Researcher: The target is a DJ-1/PfpI domain-containing protein from Streptomyces.

Target sequence: MAPHRVAILVLPRVLPIDLGIPTQIFNTRPNTPYELTVCGGAGGSVMTSTGFTVGDTAGLPALAQADTIIVPGYWEYQRPPAPEVAAALKLAFSRGARIASICTGAFALAAAGLLDGRTVTTHWASADELETLYPGSGWTAVSSTSTTIRC

Starting nanobody, numbered sequentially: QVQLVESGGGLVQAGGSLRLSCAASGRIDDIHVMGWFRQAPGKERDIVAAIFFKYGMPYYADSVKGRFTISRDNAKNTVYLQMNSLKPEDTAVYYCNAIVYDEEEYEAYDSWGQGTQVTVSS

Computed backbone of the complex, before any changes:
Amino acid sequence: MAPHRVAILVLPRVLPIDLGIPTQIFNTRPNTPYELTVCGGAGGSVMTSTGFTVGDTAGLPALAQADTIIVPGYWEYQRPPAPEVAAALKLAFSRGARIASICTGAFALAAAGLLDGRTVTTHWASADELETLYPGSGWTAVSSTSTTIRC
Amino acid sequence: QVQLVESGGGLVQAGGSLRLSCAASGRIDDIHVMGWFRQAPGKERDIVAAIFFKYGMPYYADSVKGRFTISRDNAKNTVYLQMNSLKPEDTAVYYCNAIVYDEEEYEAYDSWGQGTQVTVSS
Repeated sequence: MAPHRVAILVLPRVLPIDLGIPTQIFNTRPNTPYELTVCGGAGGSVMTSTGFTVGDTAGLPALAQADTIIVPGYWEYQRPPAPEVAAALKLAFSRGARIASICTGAFALAAAGLLDGRTVTTHWASADELETLYPGSGWTAVSSTSTTIRC
Repeated sequence: QVQLVESGGGLVQAGGSLRLSCAASGRIDDIHVMGWFRQAPGKERDIVAAIFFKYGMPYYADSVKGRFTISRDNAKNTVYLQMNSLKPEDTAVYYCNAIVYDEEEYEAYDSWGQGTQVTVSS
């Protein structure tokens, strides 16, 4: 039984609570096994907005292989992610991965061209449940199917 | 701003091989990924293979691993898909894809070729 691979893309000055929400949710769902990977784009360490670091982050291969990618909010959102990260997000969308963001994480989805004219999915990976757990977080979810909302 | 021209499609017997080519022109410095998608009649367009220009990292769909190889000729801005051990299930229109990053708009977008037919007879 192959696990559902979830990658959480942490960008510079990631908001710790926005990182915490998806890590908690996908660790607390026993009915579907998840394989959770925290990805920092280039890998290595990523500074959070509150001054501690997330170490040992995975690089681009984790994004390329993920079934779901979640982009938590981050303070450095005026600077888009590195072009290769934006391209990896775009490719993942085109190959059928589900991509969601929290708060300012939507700027990375915008940099990947995922918000222009796309159908936003509110139900994949329990998007409604995610909004219920953290209302007002600004969840945005997209998929490659232009006509389908997944639950 | 980026144009893609595919070639190399055709009719081949099961077990045979084909090599697809995709030549990029225009603002080629803005390309970060090139690859191939395919669409069989009545099905959605699915990824086949891609190559990330940074580090030359390839990606393959599970259905083609071990049979298809993607490669890049940097001097010609051309990407190749070597398709070996072809099966009737590989019959589809194959589209070249490039993912381009617009530095002025800070946005990635797809560019697509017009497609080339691959038909694998049993």

All structures and binding effects here, however plausible, are computed rather than measured.

The first design makes the binder substitutions K54->S and I99->Y. What happens?

Modeller: In CDR2, K54 forms a salt bridge with target E84, while I99 in CDR3 rests against target A87, K90 and L91. The design is predicted to bind much more weakly. It has no reliable placement on the target, so contacts cannot explain why. Losing the charge pair or crowding the helix with a ring could each contribute. The starting nanobody remains the baseline.

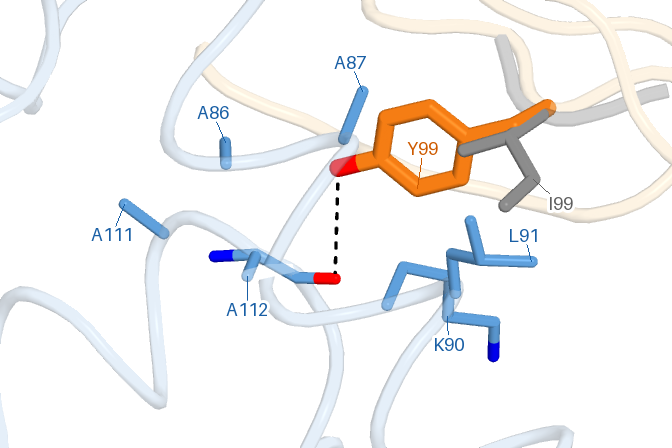
I99->Y beside target A87, K90 and L91, with the old side chain gray, the new one orange and target residues blue. Only one of the repeated predictions is pictured each time, with dashes for its possible hydrogen bonds; a bond that most other predictions lack is treated as absent in the text.

Researcher: What about Y101->W in CDR3, where tyrosine touches target P83 and A86?

Modeller: This design is predicted to bind more tightly and becomes the baseline. Tryptophan keeps those contacts and also reaches target P80 and A111. Its broader ring probably covers more of this nonpolar patch, outweighing a lost hydrogen bond between binder D110 and target S94.

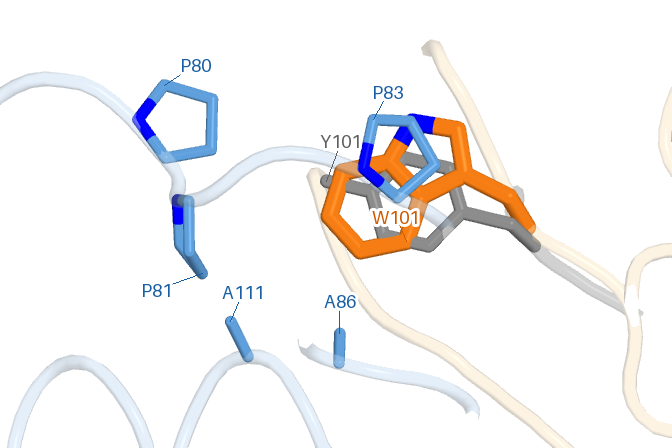
Y101->W among target P80, P81, P83, A86 and A111.

Researcher: In CDR2, Y55 contacts target L60, and Y59 contacts target R95. How do Y55->M and Y59->R fare?

Modeller: Predicted binding is far worse, and the baseline stays. No dependable bound arrangement emerges. Arginine might be repelled by target R95, but neither substitution is isolated.

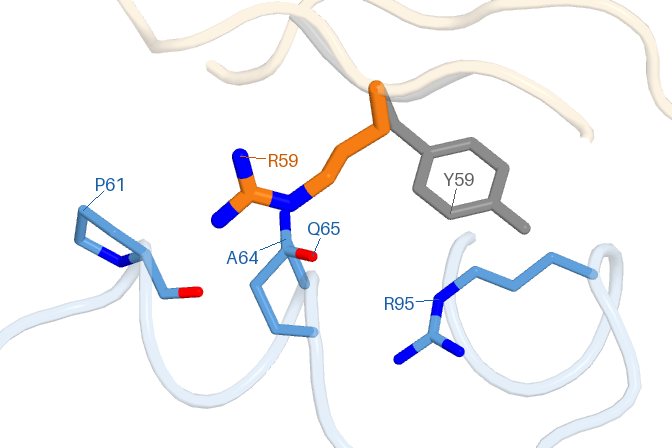
Y59->R laid onto the earlier design's pose, near target P61, A64, Q65 and R95.

Researcher: And A108->I in CDR3?

Modeller: The alanine sits against target A86 and A112, its backbone hydrogen-bonded to that of target A111. With isoleucine, the nanobody is predicted to bind worse, so alanine stays. The larger side chain adds contacts with target A87 and K90, but the hydrogen bond disappears. Extra bulk may keep the loop from seating comfortably.

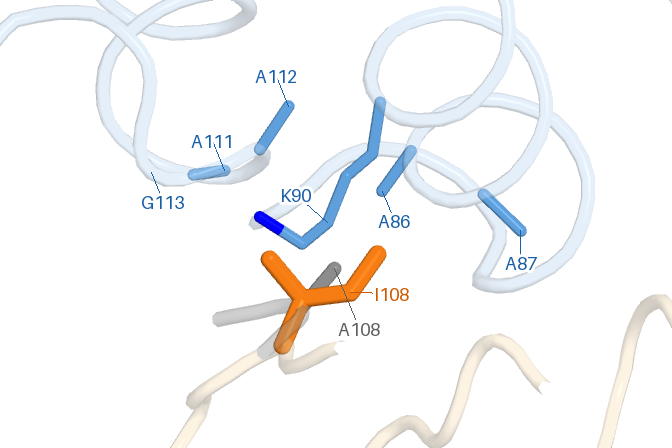
A108->I beside target A86, A87, K90, A111 and A112.

Researcher: What do V33->L in CDR1 and F52->M in CDR2 do together?

Modeller: Both original residues touch target L91, and F52 also meets target A88. Predicted binding is about the same, and neither substitution is kept. Leucine still reaches L91, whereas methionine retains only A88. These positions seem to tolerate some exchange of hydrophobic side chains.

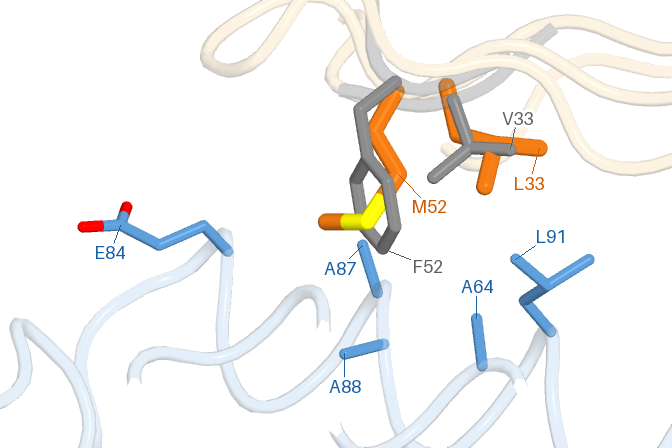
F52->M and V33->L near target A64, A87, A88 and L91.

Researcher: Suppose V33->I is paired with E107->Q in CDR3.

Modeller: Binder V33 touches target L91, while E107 lies against target G113, near the similarly charged target D116. The pair is predicted to bind about as well as the baseline, which stands. Isoleucine adds target A87, and glutamine keeps G113 without the repulsion, but binder D110 loses its salt bridge to target K90. Gains and losses may cancel.

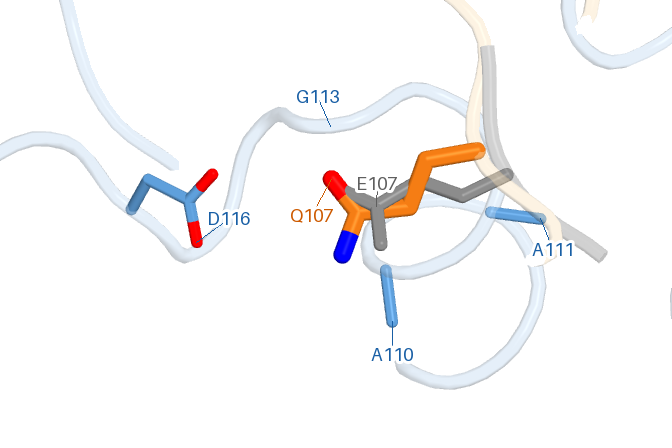
E107->Q near target A110, A111, G113 and D116.

Researcher: How about H32->I in CDR1 together with A108->I?

Modeller: The histidine contacts target P83, and the alanine lies against target A86 and A112. This combination is predicted to bind more weakly and is dropped. Binder I32 adds target E84 and A87, and I108 adds target A87 and K90, this time keeping the backbone hydrogen bond. However, binder W101 loses target A86 and A111. Crowding at position 108 would fit both designs carrying A108->I, though H32->I may also contribute.

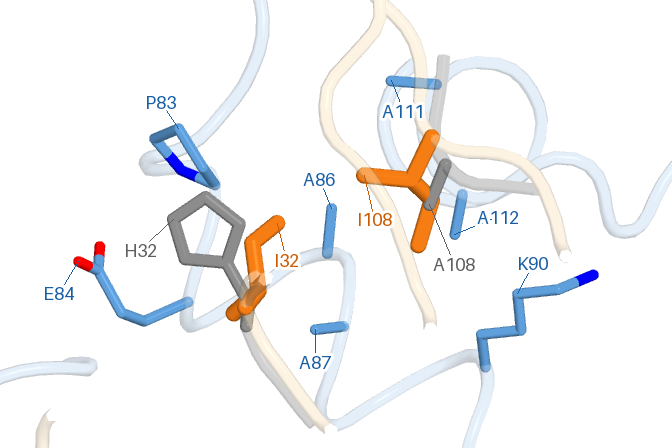
A108->I and H32->I beside target P83, E84, A86, A87, K90 and A112.

Researcher: What does I99->L do alone, where isoleucine meets target A87, K90 and L91?

Modeller: It is predicted to bind worse, so isoleucine remains. Leucine touches the same residues, while target L91 loses binder V33 and gains binder F37. The contacts offer no clear explanation; perhaps isoleucine's branching fits this helix better.

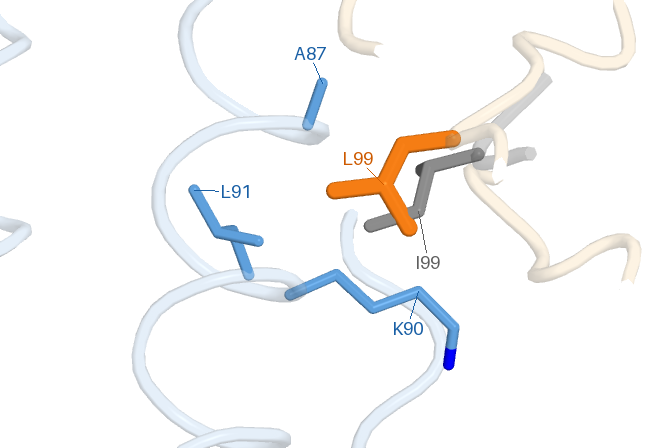
I99->L against target A87, K90 and L91.

Researcher: In CDR2, A50 touches target L91. What follows from A50->R?

Modeller: The prediction is much weaker binding, and the substitution is discarded. The nanobody cannot be placed with confidence. A long, charged side chain probably has no room beside L91, which other binder residues already surround.

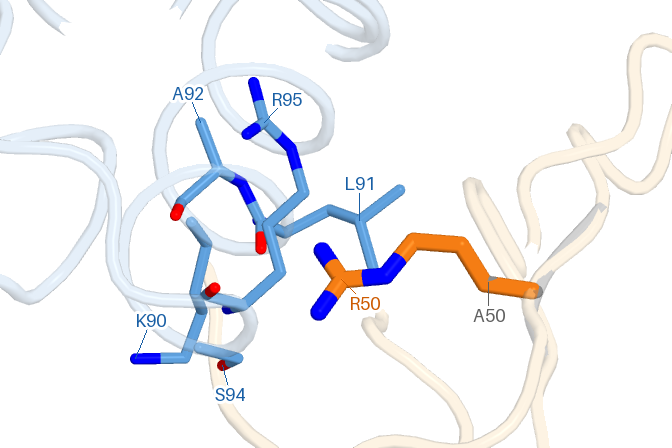
A50->R laid onto the earlier design's pose, near target K90, L91, S94 and R95.

Researcher: What about Y106->K with A108->W, both in CDR3?

Modeller: The tyrosine leans on target P80, and the alanine on target A86 and A112. The design is predicted to bind more weakly, leaving the baseline unchanged. Lysine finds no stable partner. Tryptophan adds target P83, A87 and K90 but lacks the backbone hydrogen bond, and binder W101 loses target P80 and P83. The tryptophans may compete for space, though losing the tyrosine could matter too.

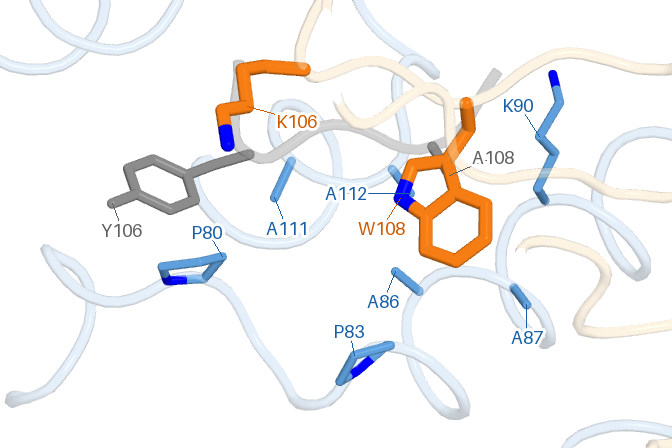
A108->W and Y106->K near target P80, P83, A86, A87, K90 and A112.

Researcher: Y59->F removes a hydroxyl from the binder ring beside target R95. Does that matter?

Modeller: Predicted binding is essentially unchanged, and tyrosine is retained. Phenylalanine contacts target A64 and Q65 instead, and binder D110 loses its salt bridge with target K90. The hydroxyl appears dispensable.

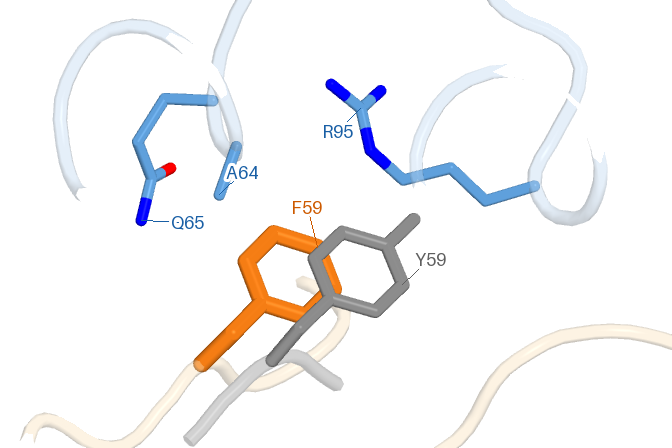
Y59->F near target A64, Q65 and R95.

Researcher: And Y106->M with A108->K, replacing the ring on target P80 and the methyl group against target A86 and A112?

Modeller: That pair is predicted to bind far worse and is set aside. There is no trustworthy complex to inspect. Lysine may bring both bulk and charge into a tight space, but its effect cannot be separated from methionine's.

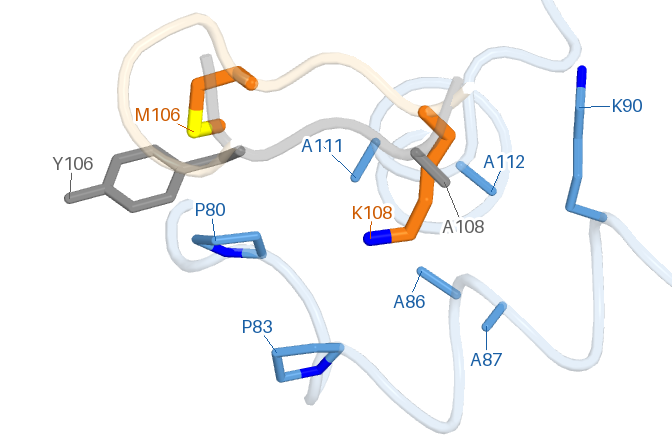
A108->K and Y106->M near target P80, A86, K90, A111 and A112.

Researcher: How do I99->Q and Y109->E in CDR3 compare with the baseline?

Modeller: The isoleucine lies along target A87, K90 and L91, while the tyrosine only grazes K90. Weaker binding is predicted, so neither substitution carries forward. The new residues keep the same neighbors, but binder V33 and A50 lose target L91, and binder D110 loses its salt bridge. Polar glutamine may suit this hydrophobic spot poorly, although glutamate could share responsibility.

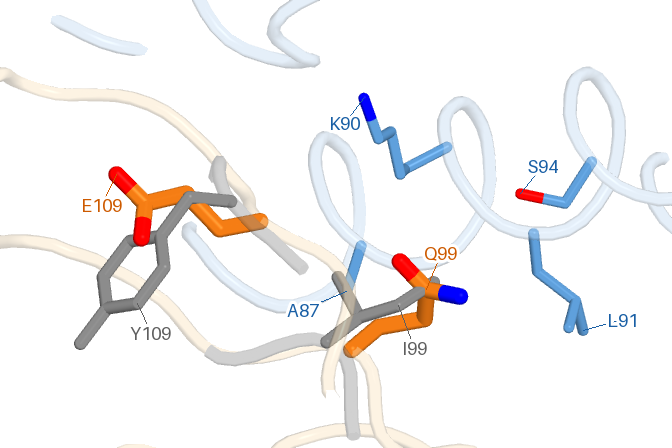
I99->Q and Y109->E beside target A87, K90, L91 and S94.

Researcher: What happens with E107->R and Y109->D?

Modeller: The glutamate touches target G113 near target D116, and the tyrosine just brushes target K90. This design is predicted to bind better and becomes the baseline. Arginine keeps G113 and forms a salt bridge with D116, while aspartate hardly engages K90. Turning repulsion into attraction is a plausible reason, though neither substitution appears alone.

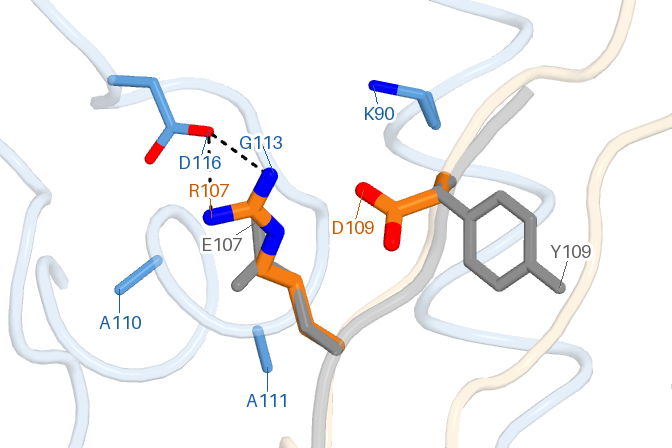
E107->R and Y109->D near target K90, G113 and D116.

Researcher: And M57->Y in CDR2 with Y106->H?

Modeller: In this baseline, the methionine touches target L60 and P61. Binder Y106 meets target P80 and has a backbone hydrogen bond to target Y134. The design is predicted to bind about equally well, so the baseline holds. Binder Y57 keeps only P61, and H106 only P80, suggesting that the lost contacts are dispensable or compensated.

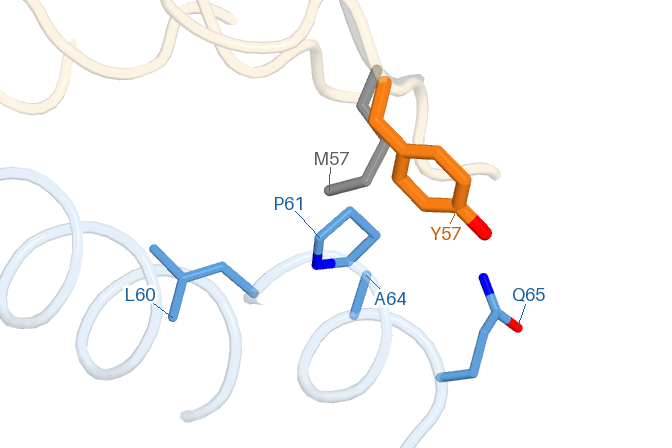
M57->Y near target L60, P61, A64 and Q65.

Researcher: Which design comes out best overall?

Modeller: The one carrying Y101->W, E107->R and Y109->D. It is predicted to bind more tightly than the starting nanobody, with a confidently modelled interface.

Final sequence: QVQLVESGGGLVQAGGSLRLSCAASGRIDDIHVMGWFRQAPGKERDIVAAIFFKYGMPYYADSVKGRFTISRDNAKNTVYLQMNSLKPEDTAVYYCNAIVWDEEEYRADDSWGQGTQVTVSS

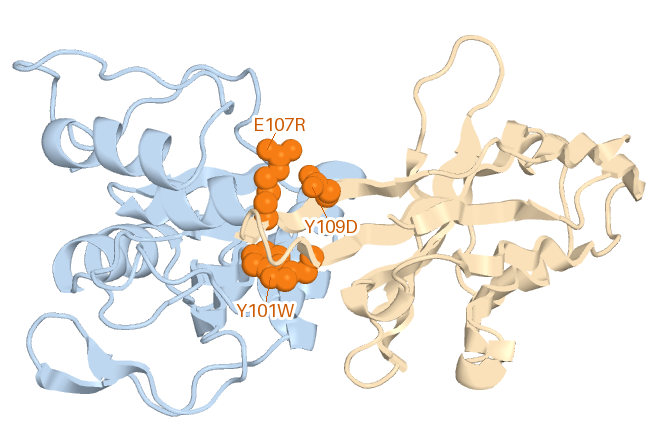
The final complex, with the target pale blue, the binder pale orange and the side chains from Y101->W, E107->R and Y109->D as orange spheres.

Researcher: What does this target want from a binder?

Modeller: The predictions favor a hydrophobic cradle around target L91, built from binder V33, F37, I47, A50, F52 and I99. In CDR3, they favor a broad aromatic at 101 over target P80, P83 and A86, a small residue at 108 with its backbone bonded to target A111, and probably a positive charge at 107 facing target D116. Binder D110 pairs with target K90, though some designs lose that bridge without a predicted penalty.

Binder positions 33, 52 and 57 appear to accept other largely hydrophobic side chains, and 59 and 106 other rings. The predictions argue against a long, charged residue at 50, added bulk at 108, and replacing isoleucine at 99, even with leucine.